An arginine on a loop of the target, a PPOX class F420-dependent oxidoreductase, is the most distinctive residue of this site: it begins a run of basic side chains, and the starting nanobody meets it with both charge pairing and aromatic packing.

Target sequence: MSAQLSDRAKALIDGKSFAVVSTIQPDGSPQSSVVWVKRDGEDILFSTVEGRRKHLNMVKDPRITLLVNPADSPYEYLEARGTVTLTREGGRELIDELAAKYRGVDTYTWDGPDDVRVVVRLTPSKVVGGI

Starting nanobody: QVQLVETGGGLVQPGGSLRLSCAASGFSVDDYFMGWARQVPGKGLEWVSRINPAGTIYYQDSVKGRFTISRDNAKSTVYLQMNSLKPEDTAVYYCAKDDDTPPPEGYLWGQGTQVTVSS

Predicted structure:
Amino acid sequence: MSAQLSDRAKALIDGKSFAVVSTIQPDGSPQSSVVWVKRDGEDILFSTVEGRRKHLNMVKDPRITLLVNPADSPYEYLEARGTVTLTREGGRELIDELAAKYRGVDTYTWDGPDDVRVVVRLTPSKVVGGI
Amino acid sequence: QVQLVETGGGLVQPGGSLRLSCAASGFSVDDYFMGWARQVPGKGLEWVSRINPAGTIYYQDSVKGRFTISRDNAKSTVYLQMNSLKPEDTAVYYCAKDDDTPPPEGYLWGQGTQVTVSS
């Protein structure tokens, strides 16, 4: 069962917002990291690399939270809770799109030669916060 | 404070060996991609070797069979054993930690250690 994003939440994700993703470690403790995001309808996409801690965590337990707030307001925020799907297809394209969105460059060039980019698709089941 | 400190560089003759050490503080080395990059004179920065949290290892082709990356999580240290050194291995070697943050600001780098392979 999916939750809908408000128009304000969609605008926040469509902008150059930085998101905090929290994943579940094998011992149940949280692990947080910062990601670039984009939107696909009601879904939220971000990029990772196979073998990163967040990737290993999400493979084992796909439940995450994602929190975004505007750079100029600590009191507005979106928290999206849900599960993710992980796909390799489109991974290079997504990181390049995100680099263009956030940094204005055509390609993202900092990956190692053997890195495999992964599309992480969050389908929110619950949306919380003042947006 | 998160820090990386490289040691073990120096001058060595062709065919010689060095072991580089990267002492990490402020984090667990088994939670991140860790690696070695080098700045070769006239060629820019290039990856040499990387190890990920699962223990998967990458080597660039020119060092395979000669270099070995390893880590000791109890000592918070990453190593690069460099054998059969060649003049083209001359570079500043940097230890790197993937912060898993939006690039290009997503890597923490040490200050580097010079390796010179010369007669």

All the structures and binding outcomes here come from computation, and none has been measured. Numbering runs sequentially along each chain, with no antibody scheme.

That arginine is target Arg52. In the starting design, binder Asp98 pairs with it, Asp100 with it and target Lys54, and Asp31 with target Arg53. Binder Pro102 covers a hydrophobic patch around target Val34 to Trp36, while binder Trp47, Arg50 and Tyr58 face the target loop from Pro113 to Asp115. Each round mutates the working design, meaning the best so far, and is compared with it.

Round 1 makes F33I in CDR1, which is predicted to be helpful and is carried forward. Binder Phe33 lies against target Val49, Gly51 and Arg52, whereas isoleucine only grazes Val49, Arg52 and Asp115. Binder Arg50 meanwhile gains a salt bridge to target Asp114. Removing the ring may let that arginine settle better against the acidic loop, outweighing the lost packing.

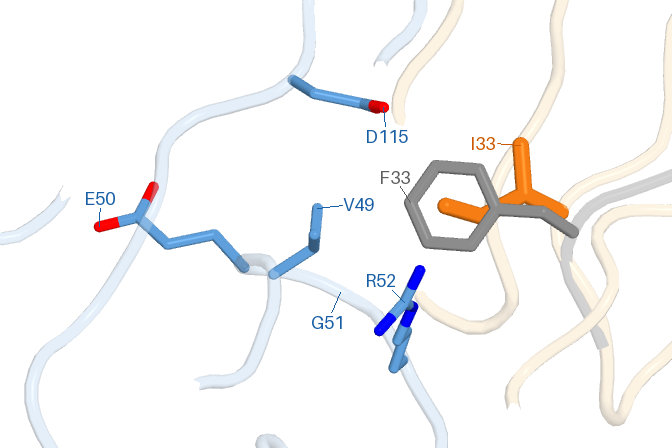
F33I with target Val49, Gly51, Arg52 and Asp115, showing the old side chain in gray, the new one in orange and target residues in blue. These views use one predicted model apiece and draw its polar contacts as dashes; only those that persist from model to model count as bonds in the text.

Round 2 tries I57L in CDR2. The predicted effect is negative, so isoleucine stays. Neither side chain keeps a contact with the target, yet the salt bridge from binder Arg50 to target Asp114 disappears. Any effect is probably indirect, perhaps through the way side-chain branching shapes CDR2.

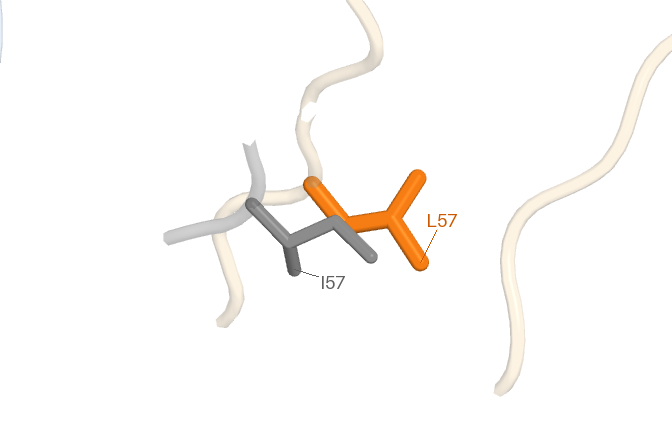
I57L, with no target residue near enough to draw.

In round 3, P102V in CDR3 gives a predicted loss and is dropped. Proline and valine both rest on target Val34, Val35 and Trp36, so the contacts do not explain the difference. Proline restricts its own backbone, and that may help hold the loop over this hydrophobic patch.

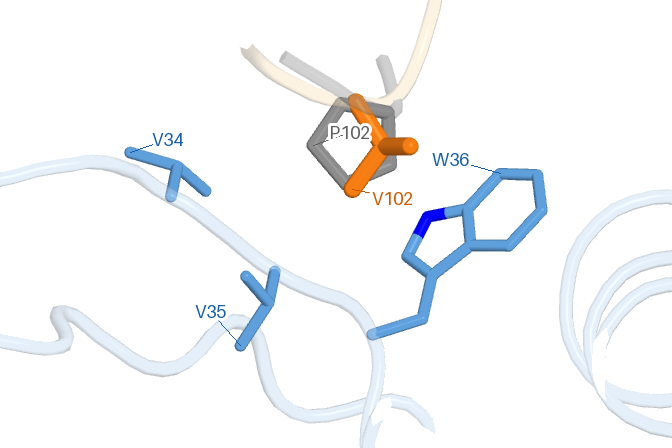
P102V beside target Val34, Val35 and Trp36.

N52D in CDR2, the mutation of round 4, is expected to reduce affinity sharply and is discarded. Like asparagine, aspartate sits against target Gly51. Binder Ile33 gains packing with target Gly51 and Arg52, and binder Pro53 with Leu56, but binder Asp100 stops packing against Arg52. Since the side chain hardly changes shape, charge is the likely problem: the carboxylate gains no salt bridge, and target Glu50 is nearby.

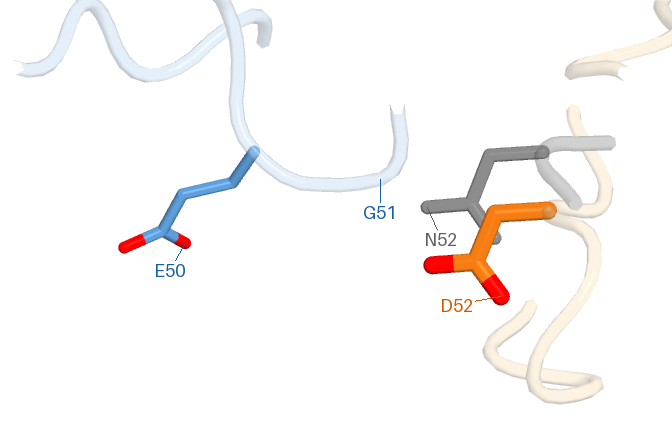
N52D beside target Glu50 and Gly51.

Round 5 brings P103G in CDR3, a predicted gain that joins the working design. The proline only brushes target Arg103, and glycine makes similarly faint contact with Arg103 and Tyr108. So small a change in contacts explains little. A plausible reading is that the loop benefits from more backbone freedom at this position.

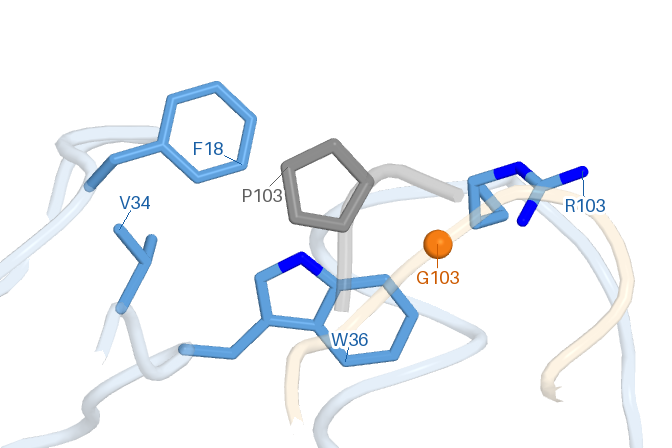
P103G with target Phe18, Val34, Trp36 and Arg103.

Round 6 tests Y58I in CDR2, which is far inferior by the score and is not kept. The tyrosine spans target Pro113 and Asp114, while isoleucine reaches only Asp114. Aromatic rings stack well on proline, and a shorter branched side chain probably cannot replace that flat surface.

The changes spread across the interface. Binder Asp31 loses its salt bridge to target Arg53, Asp100 its backbone hydrogen bond to Lys54, and Pro53 its contact with Gly51. New packing by binder Ile33 and Pro53 apparently does not compensate.

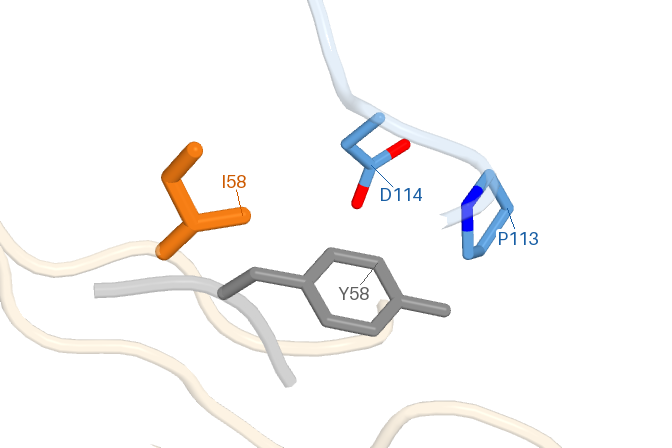
Y58I beside target Pro113 and Asp114.

For A54I in CDR2, round 7, the predicted effect is strongly negative, and alanine remains. Both residues contact target Leu56, so the contacts leave the loss unexplained. A larger hydrophobic group might seem a natural partner for leucine, but this spot may have room for little more than a methyl, or its backbone may tolerate branching poorly.

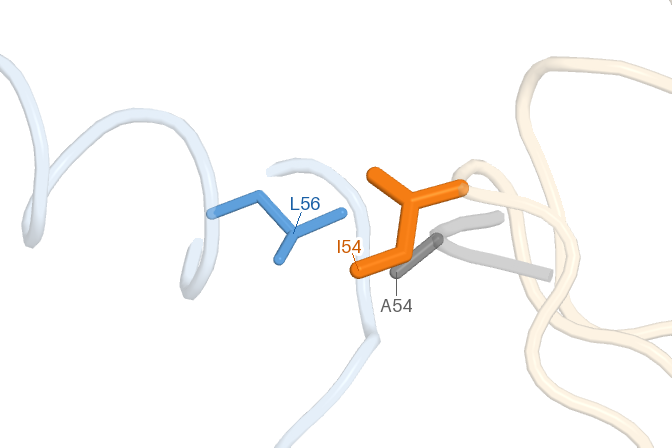
A54I beside target Leu56.

Round 8 makes G103N in CDR3, which is predicted to be harmless but no improvement, so glycine stays. Glycine skims target Arg103 and Tyr108, and asparagine skims only Tyr108. Both residues can adopt backbone angles closed to proline, which suggests that the predicted gain in round 5 owes more to removing proline than to glycine's small size.

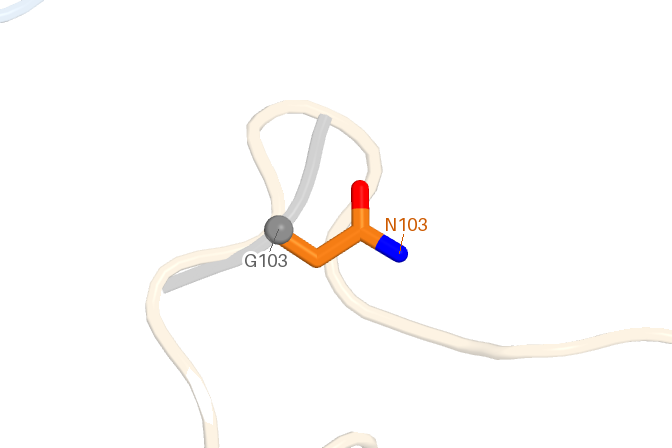
G103N, with no target residue close enough to be shown.

In round 9, E105F in CDR3 is expected to reduce affinity and is set aside. Binder Glu105, paired with target Arg103 in the starting design, now leans on target Trp110. Phenylalanine makes only glancing contact with that tryptophan. The mutation seems to give up a well-solvated side chain without earning an aromatic stack in return.

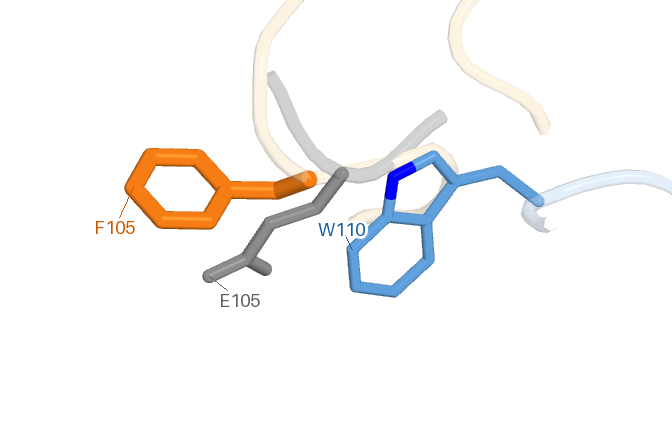
E105F beside target Trp110.

Round 10 returns to CDR2 with N52Y, a predicted loss that leaves the working design unchanged. Tyrosine keeps the contact with target Gly51, adds packing against Asp114, and hydrogen bonds to Asp114 and Asp115. However, binder Ala54 comes away from target Leu56, so accommodating the ring may displace CDR2. Together with N52D, this suggests that the position suits a compact, neutral side chain.

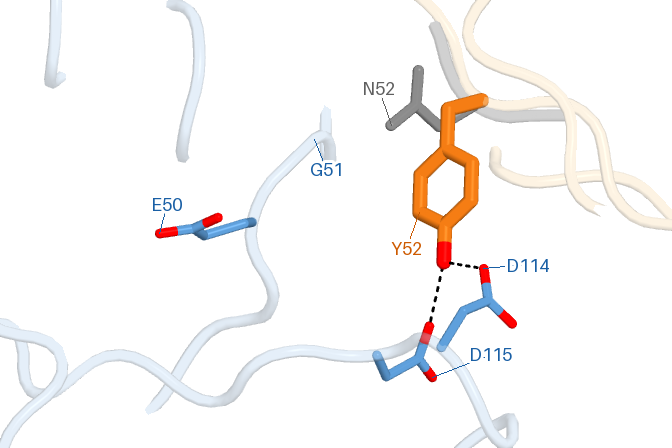
N52Y with target Glu50, Gly51, Asp114 and Asp115.

D100V in CDR3 comes in round 11. It is predicted to be very harmful and is rejected. Binder Asp100 lies against target Arg52, forms salt bridges with Arg52 and Lys54, and has a backbone hydrogen bond to Lys54. Valine holds no lasting contact, and the nanobody shifts on the target.

In the new pose, binder Gly103 forms a backbone hydrogen bond with target Val34 and binder Pro104 meets Trp36, but the losses include the salt bridge from binder Asp31 to target Arg53. The aspartate probably anchors the nanobody to the basic stretch.

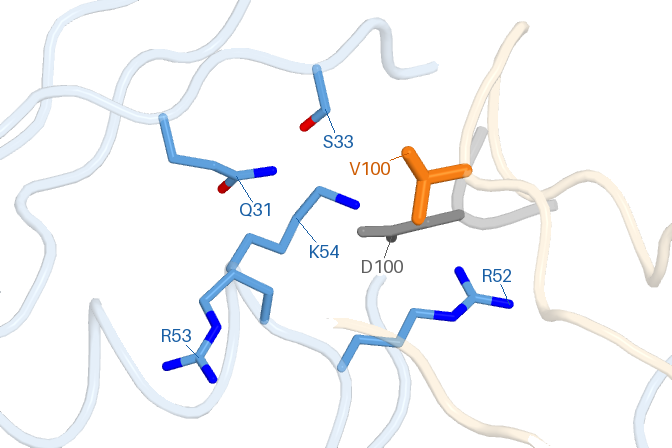
D100V with target Gln31, Ser33, Arg52, Arg53 and Lys54.

Round 12 tries G106A in CDR3, which is expected to enhance affinity and is adopted. Glycine lightly touches target Tyr108 and Trp110, and alanine just brushes Tyr108. Elsewhere, binder Gly103 gains a backbone hydrogen bond to target Tyr108, while Asp100 loses the one to Lys54. The added methyl may work by steering the loop's conformation, since it offers little packing of its own.

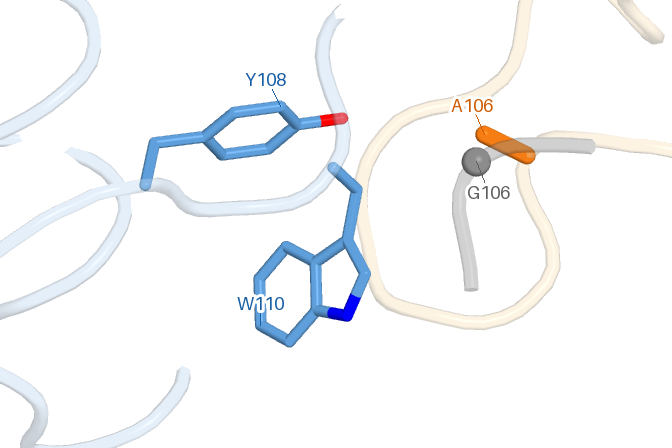
G106A beside target Tyr108 and Trp110.

Round 13 makes D98Y in CDR3, and the result is a large predicted loss, so aspartate is retained. Binder Asp98 forms a salt bridge with target Arg52. With tyrosine, the complex cannot be modelled reliably, so there are no new contacts to interpret. The missing charge, the added bulk or both could be responsible.

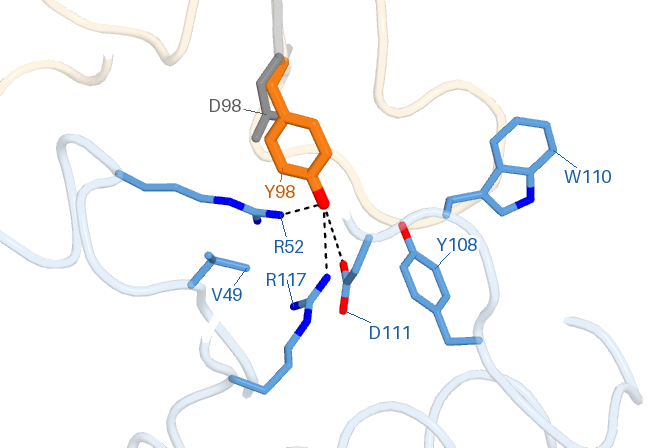
D98Y with target Val49, Arg52, Tyr108 and Trp110.

Round 14 applies I57L to the current working design, where the predicted effect is neutral, and it is not taken up. Again, neither residue at this CDR2 position engages the target consistently. Unlike in round 2, binder Arg50 keeps its salt bridge to target Asp114, which may be why the same mutation fares differently in this background.

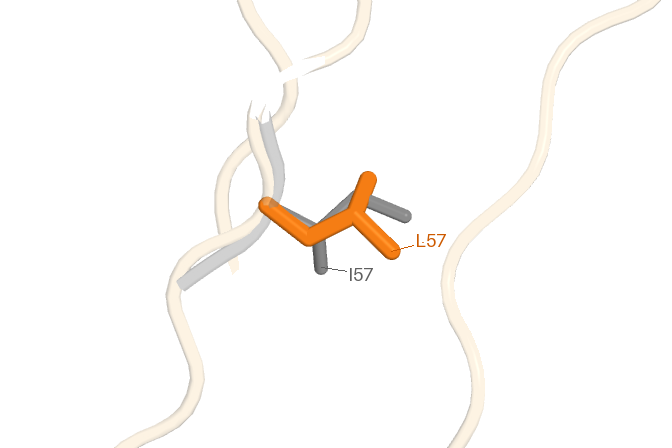
I57L, with no target residue within drawing distance.

In round 15, D31E in CDR1 is expected to reduce affinity greatly and is left out. Glutamate preserves the salt bridge to target Arg53, but binder Pro53 loses its packing against target Gly51 and Arg52. Binder Tyr107 trades its hydrogen bond to the backbone of target Trp110 for one to Asp115, and binder Pro104 gains a backbone hydrogen bond to Trp110. Keeping the charge pair with a longer side chain may push the other loops out of register.

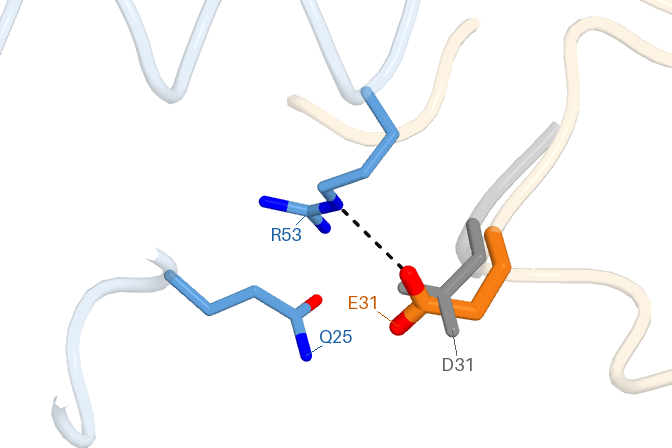
D31E beside target Gln25 and Arg53.

Round 16 tests R50W in CDR2. It is predicted to be strongly harmful, and arginine stays. Binder Arg50 pairs with target Asp114 and Asp115, whereas tryptophan scarcely reaches Asp114. Binder Tyr58 also leaves target Pro113, and binder Pro53 moves from Gly51 and Arg52 to Leu56. Binder Ile33 and Trp47 gain some packing, but a rigid, neutral ring appears a poor substitute for a positive charge facing this acidic loop.

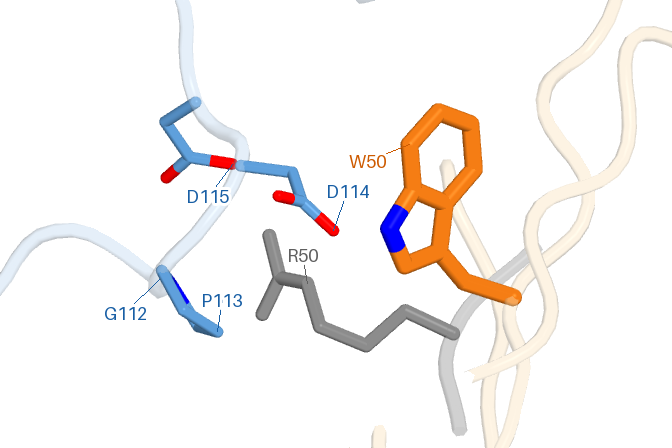
R50W with target Gly112, Pro113, Asp114 and Asp115.

The best design overall carries F33I, P103G and G106A. It is far superior to the start by the score, and its interface is predicted with confidence.

Final sequence: QVQLVETGGGLVQPGGSLRLSCAASGFSVDDYIMGWARQVPGKGLEWVSRINPAGTIYYQDSVKGRFTISRDNAKSTVYLQMNSLKPEDTAVYYCAKDDDTPGPEAYLWGQGTQVTVSS

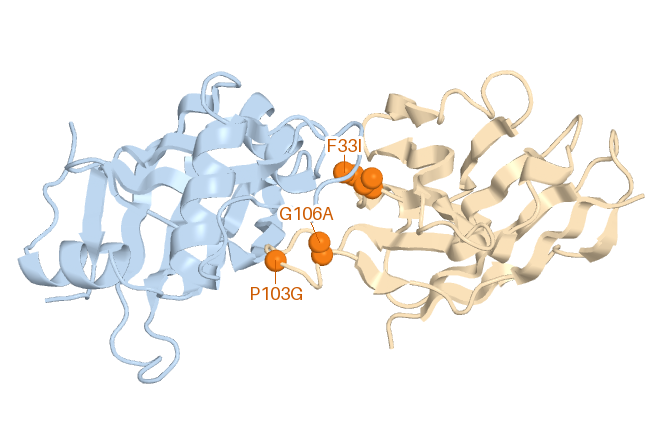
The whole final complex, with the target in pale blue, the binder in pale orange and the side chains that differ from the start as orange spheres.

For this target, the predictions favor a binder that matches two oppositely charged stretches. Aspartates at binder positions 31, 98 and 100 meet target Arg52, Arg53 and Lys54, and length appears to matter as well as charge at 31. Binder Arg50 meets target Asp114 and Asp115, with the aromatic Trp47 and Tyr58 against the adjacent Pro113. In CDR2, the compact, neutral Asn52, Pro53 and Ala54 fit against target Gly51, Arg52 and Leu56.

In CDR3, the predictions favor proline at 102 over the Val34 to Trp36 patch, glycine or asparagine at 103, glutamate over phenylalanine at 105, and alanine at 106. Binder Pro104 rests on target Arg103 and Trp110, and Tyr107 hydrogen bonds to the backbone of Trp110 and Gly112, though neither is tested by mutation. At binder position 33, isoleucine is preferred to phenylalanine.

The changes to avoid, as modelled, are removing the charged anchors, giving up the ring at 58, placing an acid at 52, and enlarging 52 or 54. Extra contacts alone are a poor guide here, since the favored mutations all make little direct contact and seem to work by letting their neighbors fit better.